# Tuning an antibody Fv against a DUF465 protein

Our target was a bacterial DUF465 domain-containing protein: MATLARSCVLLIPPTAKQEDATMQSAHLTALEAKHATLDRQISVETHRPAPDQSLLSSLKKRKLQVKQEISSL

We started from this Fv, numbered sequentially along each chain: VH: QVQLVQSGAEVKKPGSSVKVSCKASGGNFDRDRIHWVRQAPGQGLEWIGRIIHVYDIINYNQKFKGRATITADKSTSTAYMELSSLRSEDTAVYYCARSTFYHFIYVRYWGQGTLVTVSS VL: QIQLTQSPSSLSASVGDRVTITCSASSSVKYIYWYQQKPGKAPKAWIYYTSNLASGVPSRFSGSGSGTDYTLTISSLQPEDFATYYCQQNYKPIFTFGGGTKVEIK

Co-folded model of the target and the binder:
């Protein structure tokens, strides 16, 4: 088994339940990033002189979908 | 050092409302989940609802939808639960409880409880 | 909406006994969480992700199960273990608790 030259840390494989917890945390982090991105896009568009209402509606719908996914975790 | 400190006991008349506060210290107030759970005398635990403040996500047990209102104030790190149209059956100890954003189903931290007595 | 049914609702046991508490879900769940509550006190988180002991929980406690059937086991009951135990699960995003199992000293 080859050892990476830049790593001395012994990696212990997680149990199935620890892997599930790690995957749930990573999934939440990804959803939070999507929410933050959508929030910024809505803020930018809202503060334009002539906001595109169709774009805002689409962004808000997608933001709601992301919130629902966060809520169901 | 996550701590949850609740407001004091209340005695209320039927038909009135009560608003219980829960001051949270430590952790990430915005991303952590704050739950409200009640326990009638001699009874089990009953989940009322949960708030995730940063996303303005609030979920209620259907039994309490329309009567319970959960809110939060980030500037004071305080969550609130208001229950309206009180009845004698609402006499219970009301707990706030907190799960961290990274163990968000695991309700690890509990306040001391607030006794609300509804007497006719 | 998942209902959790705990069995038994109460039990009496002697110090040193092996105690098993069951939690049955009305439909399949991924994880069950357990809480210990002593009279006049808030619940304490006891077991998370079905089988992981919370900080400070003695190793005589264990949790197991899958699908709809879950257990909390105390291998050798101690005086400080007399309490009510609740199971809990969330069903997107609704949290539900079992009815509780009161463990009393005989």
């Amino acid at each position: 088994m080859a050892t990476l030259a830049r790593s001395c840390v012994l990696l212990i494989p997680p149990t199935a339940k620890q892997e599930d917890a790690t995957m749930q945390s990573a999934h939440l982090t990804a959803l939070e990033a999507k929410h933050a991105t959508l929030d910024r896009q809505i803020s930018v568009e809202t503060h334009r002189p002539a906001p595109d209402q169709s774009l805002l509606s689409s962004l808000k719908k997608r933001k709601l979908q992301v919130k629902q996914e966060i809520s169901s975790l | 050092q996550v701590q949850l400190v609740q407001s004091g006991a209340e005695v209320k008349k039927p038909g009135s409302s009560v608003k219980v506060s829960c001051k949270a210290s430590g952790g990430n107030f915005d991303r952590d989940r704050i739950h409200w759970v009640r326990q009638a005398p001699g009874q089990g635990l009953e989940w009322i609802g949960r708030i995730i403040h940063v996303y303005d996500i609030i979920n209620y047990n259907q039994k309490f939808k329309g009567r319970a209102t959960i809110t939060a104030d980030k500037s004071t790190s305080t969550a609130y639960m208001e229950l309206s149209s009180l009845r004698s059956e609402d006499t219970a100890v009301y707990y706030c409880a907190r799960s961290t954003f990274y163990h968000f189903i695991y309700v690890r931290y509990w306040g001391q409880g607030t006794l609300v007595t509804v007497s006719s | 909406q998942i209902q959790l049914t705990q069995s038994p609702s109460s039990l009496s046991a002697s110090v040193g006994d092996r105690v098993t508490i069951t939690c049955s879900a009305s439909s399949s769940v991924k994880y069950i969480y357990w809480y210990q509550q002593k009279p006049g006190k808030a619940p304490k988180a006891w077991i998370y992700y079905t089988s992981n002991l919370a900080s400070g929980v003695p190793s005589r406690f264990s949790g197991s199960g899958s699908g709809t059937d879950y257990t909390l086991t105390i291998s050798s009951l101690q005086p400080e273990d007399f309490a009510t135990y609740y199971c809990q699960q969330n069903y997107k995003p609704i949290f539900t608790f079992g009815g509780g199992t009161k463990v009393e000293i005989k």

Every structure and binding outcome here was predicted, and none was measured.

## The heavy chain around target Glu32

Round 1 made two heavy-chain mutations, H:F101R+H:Y102E, and the design ranked better. (H: and L: mark the antibody's chains, and target residues carry no prefix.) In CDR-H3, H:Phe101 had only grazed Leu28, whereas the arginine hydrogen-bonded to Thr29 and formed a salt bridge with Glu32. H:Glu102, like the tyrosine before it, just brushed Ser25, and H:Tyr55 lost its hydrogen bond to Glu32. A long cation reaching an acid seemed the likely benefit, though the mutations were not tested apart. Both were carried forward.

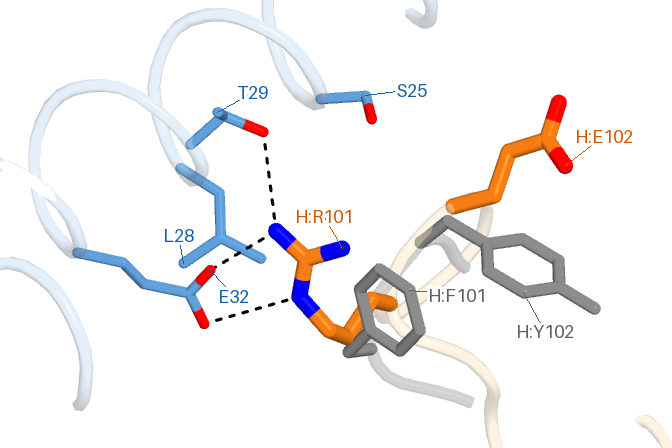
H:F101R+H:Y102E beside Ser25, Leu28, Thr29 and Glu32, with old side chains gray, new ones orange and target residues blue. These views use one predicted model apiece and draw its polar contacts as dashes; the text goes by what most predictions agree on, which may be fewer bonds.

Round 2, H:R31K in CDR-H1, gave a predicted gain and was kept. H:Arg31 had formed its own salt bridge with Glu32, while the lysine hardly reached that residue, and H:Tyr55 recovered its hydrogen bond there. Why would giving up a salt bridge help? Perhaps two arginines had crowded one carboxylate, and withdrawing one let the tyrosine back in.

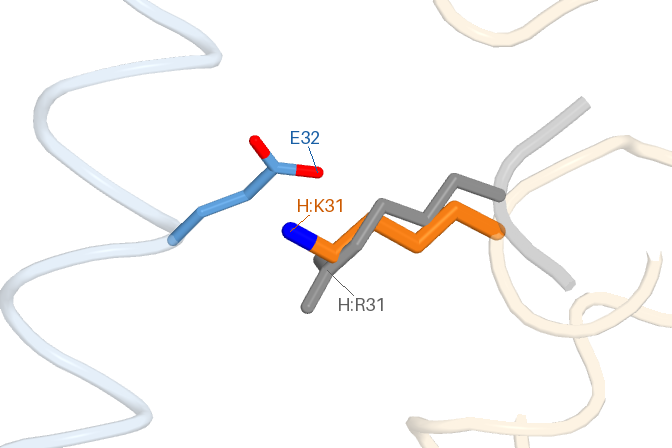
H:R31K next to target Glu32.

## The two flanks, at target Ser71 and Asp20

In round 3, L:P93L ranked about level with the best design so far and was not kept. This CDR-L3 proline had skimmed Ser71 and Ser72, and leucine packed against both. H:Arg33 also gained hydrogen bonds to the backbone of Ile70 and Leu73. So the extra contact near the target's C-terminus brought no clear advantage.

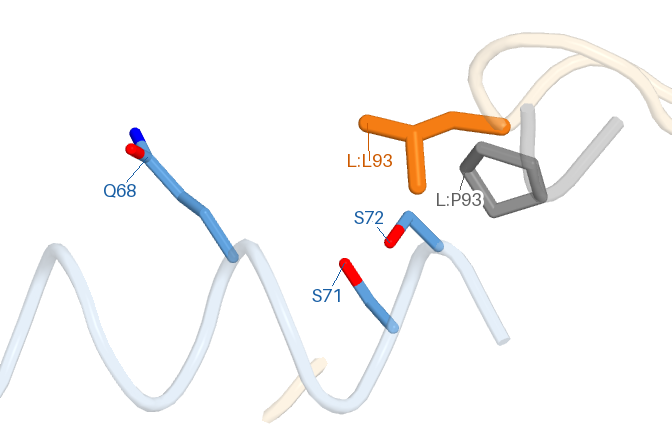
L:P93L with target Gln68, Ser71 and Ser72.

Round 4 tried L:K30V in CDR-L1, for a predicted loss. The lysine had made a salt bridge with Asp20, but the short, branched valine found no lasting partner. H:Arg101 added packing against Glu32, and L:Asn90 bonded to the Leu73 backbone, which apparently did not make up for losing touch with Asp20.

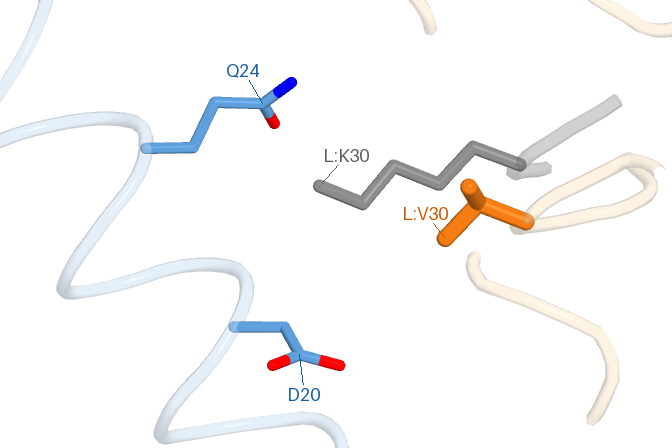
L:K30V near target Asp20 and Gln24.

With H:I57S in round 5, the design ranked worse. In CDR-H2, the isoleucine had rested against Lys67, Ile70 and Ser71. Serine exchanged all that for a hydrogen bond to Ser71, while H:Arg33 bonded to the backbone of Ile70 and Leu73. Covering this partly nonpolar helix face was probably worth more than polar bonds that water could also supply.

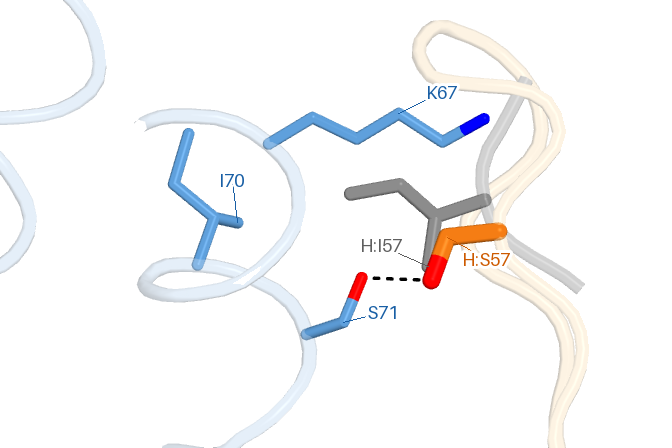
H:I57S facing target Lys67, Ile70 and Ser71.

Round 6, L:K30S, came out as a predicted loss. The salt bridge to Asp20 gave way to faint contact with Lys17 and Asp20. The neighbors shifted too: L:Tyr31 traded its hydrogen bond to Asp20 for one to the Lys17 backbone, and both L:Thr50 and the backbone of L:Gly65 bonded to Lys17. Like valine, serine seemed too short to engage Asp20 properly.

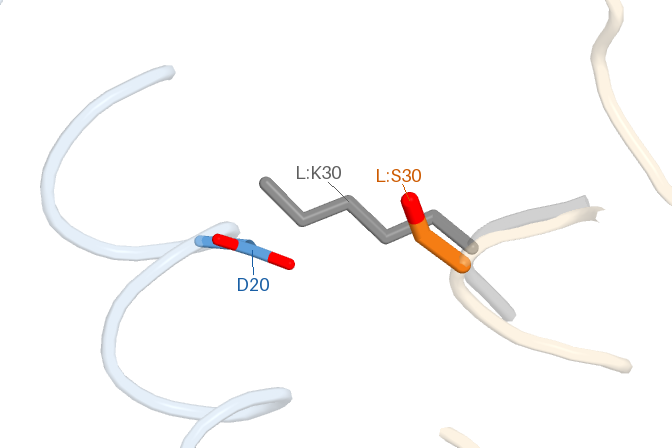
L:K30S near target Asp20, with the old binder laid onto the new pose.

## The heavy-chain loops over target Leu28 and Ile70

Round 7 combined H:R33Y+H:D56E and ranked far worse. Beforehand, H:Arg33 in CDR-H1 had lightly touched Leu28 and Ile70, and H:Asp56 in CDR-H2 had lightly touched Lys67. Afterward, the antibody could not be placed on the target with confidence. Such modest contacts did not explain so large a drop, and neither mutation could be singled out.

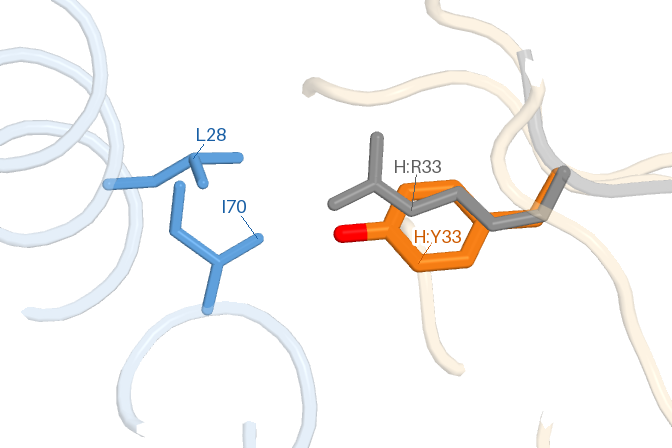
H:R33Y with target Leu28 and Ile70.

Round 8 brought H:F104L in CDR-H3, and with it a predicted loss. The phenylalanine had lain across Gln24, Ser25, Leu28 and Leu73, bridging a helix and the target's last residue. Leucine held the others but let go of Ser25, and farther off the L:Tyr49 backbone gained a hydrogen bond to Lys17. Both side chains were hydrophobic, so the ring's breadth was probably what mattered.

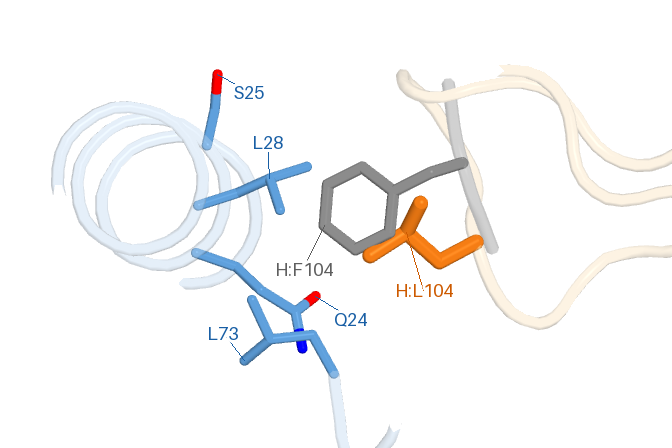
H:F104L among target Gln24, Ser25, Leu28 and Leu73.

In round 9, H:R101N ranked worse. The arginine had packed against Leu28, hydrogen-bonded to Thr29 and paired with Glu32. Asparagine, shorter and neutral, only grazed Leu28 and Glu32, although H:Arg33 picked up a bond to the Ile70 backbone. Here we had the position on its own, and the result suggested that reach and positive charge suited it.

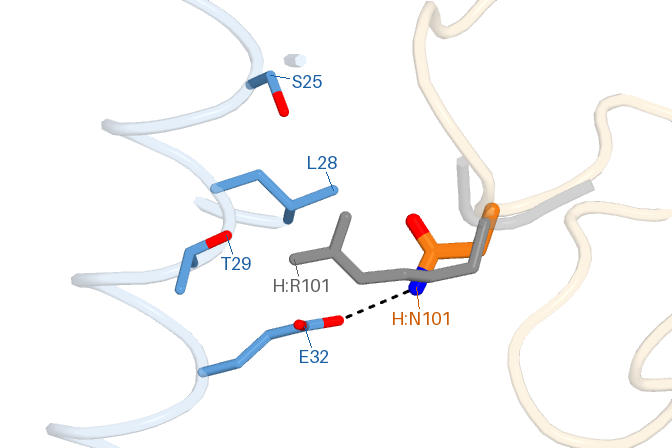
H:R101N opposite target Ser25, Leu28, Thr29 and Glu32.

Round 10, H:I57F+H:R101N, produced a large predicted loss. Asparagine again gave up the arginine's interactions. At H:57, phenylalanine kept Lys67 and Ile70 but leaned on His35 in place of Ser71. H:Tyr55 stopped packing against Glu32, while L:Tyr49 picked up Gln24. Because the drop exceeded that of H:R101N alone, the ring probably added a cost, perhaps by crowding H:Tyr55.

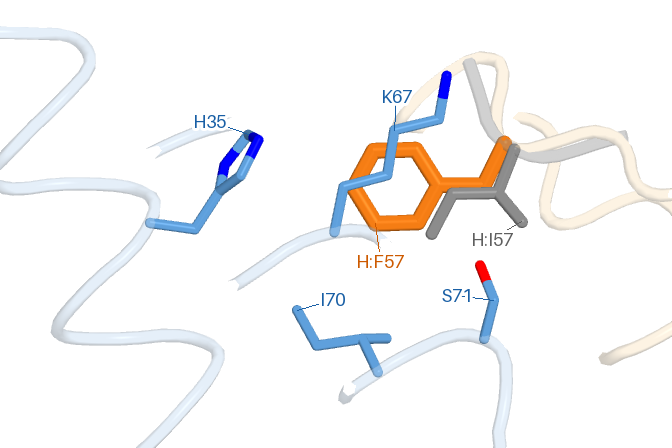
H:I57F with target His35, Lys67, Ile70 and Ser71.

For round 11 the pair was H:I57H+H:R101M, which ranked far worse. No reliable pose emerged, so we had only the old contacts to reason from. Methionine offered length but no charge for Glu32, and histidine put a polar ring where isoleucine had covered Lys67, Ile70 and Ser71. Either or both could have been responsible.

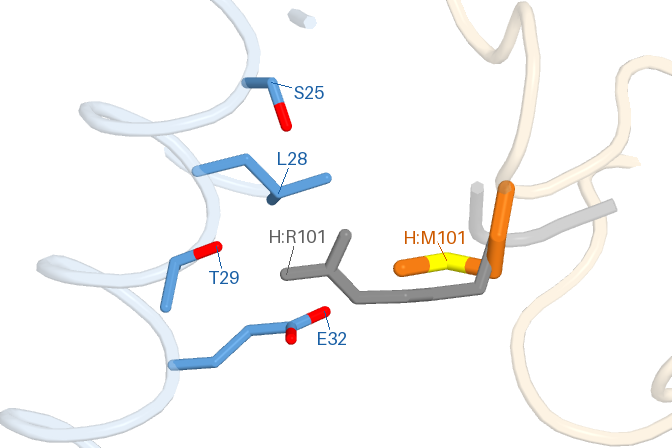
H:R101M with target Ser25, Leu28, Thr29 and Glu32.

Round 12 changed two CDR-H3 neighbors, H:F104L+H:I105S, at a predicted loss. Leucine now packed against only Leu28 and Leu73, dropping the ring's hold on Gln24 and Ser25. Position H:105 stayed at the fringe of Gln24 with either side chain. H:Arg33 gained bonds to the Ile70 and Leu73 backbone, and L:Lys30 added packing against Asp20. Judging by round 8, losing the ring may have been enough to explain the result.

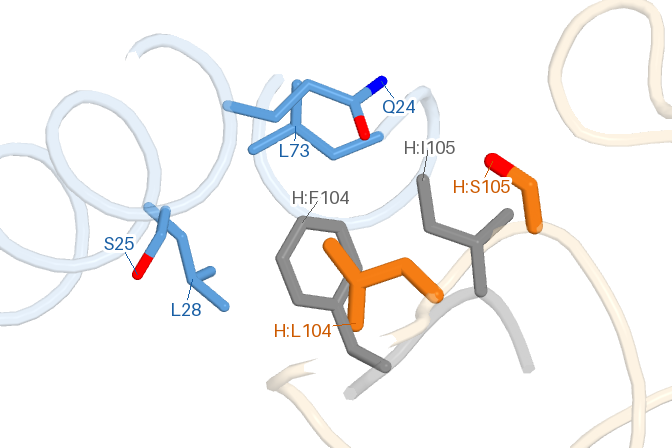
H:F104L+H:I105S beside target Gln24, Ser25, Leu28 and Leu73.

## CDR-H2 and the light-chain rim

Round 13, H:Y55H+L:Y49N, ranked far worse than the best design so far, still the one from round 2. H:Tyr55 had packed against Glu32, His35 and Ile70, hydrogen-bonded to Glu32, and reached Lys67 through its backbone. In CDR-L2, L:Tyr49 had covered Ala21. The variant had no trustworthy pose, plausibly because smaller, more polar side chains weakened two separate patches at once.

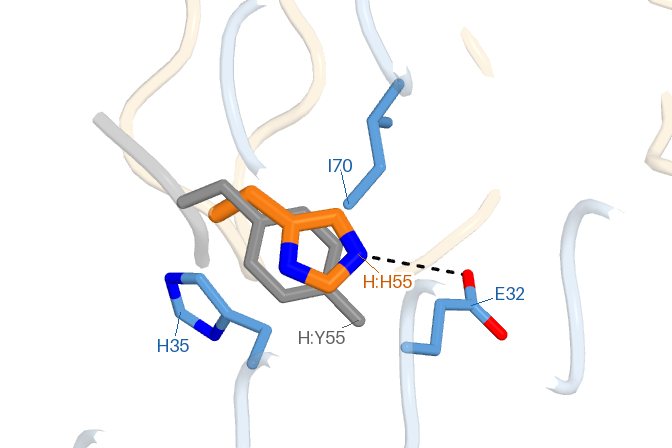
H:Y55H with target Glu32, His35 and Ile70.

Round 14 introduced L:K30L+L:P93G, a predicted gain that became the best design so far. Leucine replaced the salt bridge to Asp20 with packing against that same residue, which neither valine nor serine had managed. Glycine turned proline's glancing contacts into a backbone-to-backbone hydrogen bond with Ser72, something its flexibility and free amide NH may have allowed.

Elsewhere, the H:Asp56 backbone bonded to Lys67, H:Asn59 bonded to the Ser71 backbone, and L:Tyr31 moved its hydrogen bond from Asp20 to the Lys17 backbone. Neither mutation was tried alone, so the credit belonged to the pair.

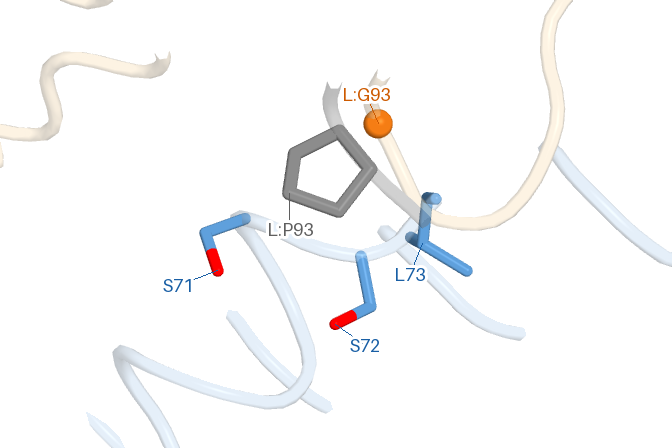
L:P93G alongside target Ser71, Ser72 and Leu73.

Round 15 removed a single hydroxyl with H:Y55F, and the design ranked worse. The ring still sat against Glu32, His35 and Ile70, but the hydrogen bond to Glu32 was gone, as was the backbone bond to Lys67. With the packing preserved, this was good evidence that the tyrosine's polar contacts contributed in their own right.

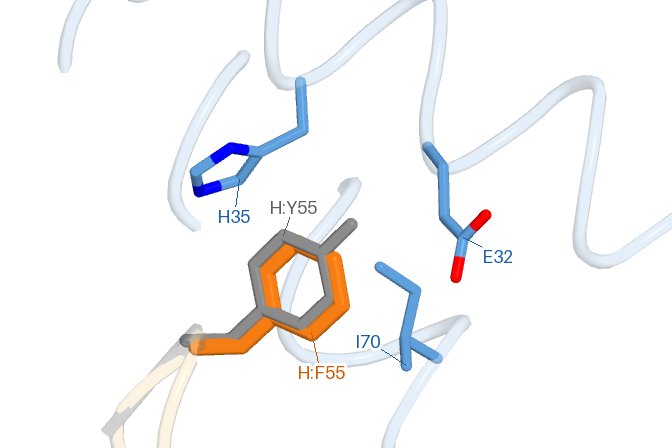
H:Y55F against target Glu32, His35 and Ile70.

In round 16, H:Y55Q+L:G93M led to a large predicted loss. Glutamine stayed against His35 and Ile70 but lost Glu32 and the backbone bond to Lys67. Methionine lay against Ser71 and Ser72 without glycine's backbone bond. H:Asn59, L:Tyr31 and L:Asn90 also lost hydrogen bonds to the backbone of Ser71, Ala21 and Leu73, respectively. New bonds from H:Arg33 and H:Arg50 to the target's C-terminal stretch apparently could not offset so widespread a disturbance.

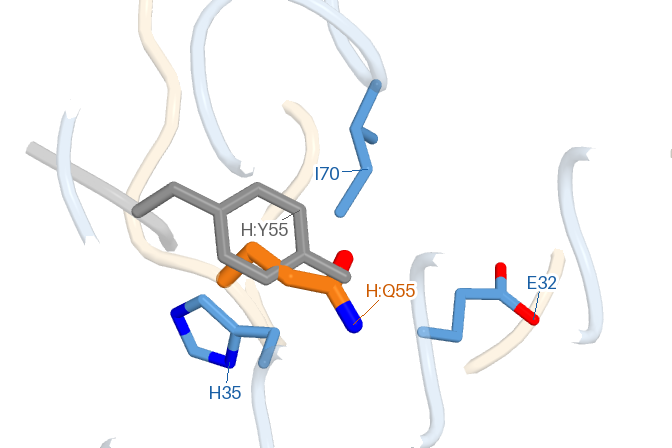
H:Y55Q near target Glu32, His35 and Ile70.

Round 17, H:I105R+L:K92R, left the ranking essentially unchanged and was not kept. H:Arg105 brushed Gln24, as isoleucine had, and also Leu73. In CDR-L3, L:Arg92 packed against Ser72, where lysine had only skimmed Ser71 and Ser72, and elsewhere H:Lys31 settled against Glu32. The two mutated positions seemed peripheral enough to accept arginine without profiting from it.

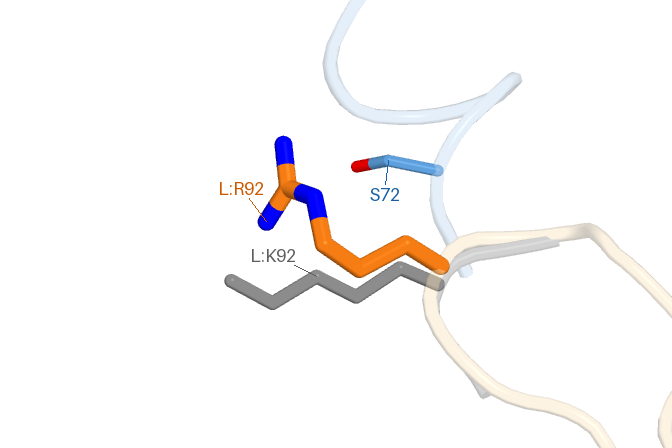
L:K92R next to target Ser72.

## The whole interface

The best design overall came from round 14 and carried H:R31K+H:F101R+H:Y102E+L:K30L+L:P93G. It ranked far better than the start, and its interface was predicted with moderate confidence.

Its sequence was: VH: QVQLVQSGAEVKKPGSSVKVSCKASGGNFDKDRIHWVRQAPGQGLEWIGRIIHVYDIINYNQKFKGRATITADKSTSTAYMELSSLRSEDTAVYYCARSTREHFIYVRYWGQGTLVTVSS VL: QIQLTQSPSSLSASVGDRVTITCSASSSVLYIYWYQQKPGKAPKAWIYYTSNLASGVPSRFSGSGSGTDYTLTISSLQPEDFATYYCQQNYKGIFTFGGGTKVEIK

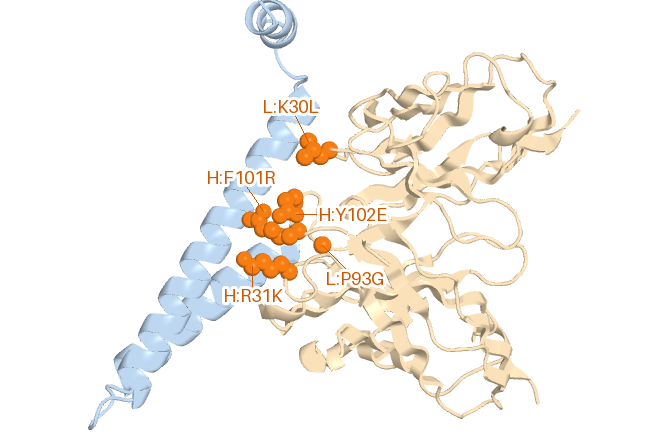
The final complex, with the target pale blue, the antibody pale orange and side chains that differ from the start as orange spheres.

So what did this target want from a binder? On the heavy chain, the predictions favored a long, positive arginine at H:101 to span Leu28, Thr29 and Glu32, and a tyrosine at H:55 to provide both a ring for packing and a hydroxyl for Glu32. With those two in place, lysine was preferred to arginine at H:31. They also favored a medium-sized hydrophobe, isoleucine, at H:57 against Lys67, Ile70 and Ser71, and a broad phenylalanine at H:104 over Gln24, Leu28 and Leu73.

On the light chain, they favored a side chain at L:30 long enough to reach Asp20. The best combination was leucine there with glycine at L:93, whose backbone bonded to that of Ser72.

The things to avoid, by these predictions, were short side chains at L:30, neutral ones at H:101, a small polar residue or a ring at H:57, and loss of the hydroxyl at H:55 or the ring at H:104. The pairs H:R33Y+H:D56E and H:Y55H+L:Y49N were also strongly disfavored. Extra contacts alone were a poor guide, since no variant in which H:Arg33 gained bonds to the target's backbone ranked better. The predictions favored keeping H:Tyr55, H:Ile57, H:Arg101 and H:Phe104 together and adjusting the rim around them.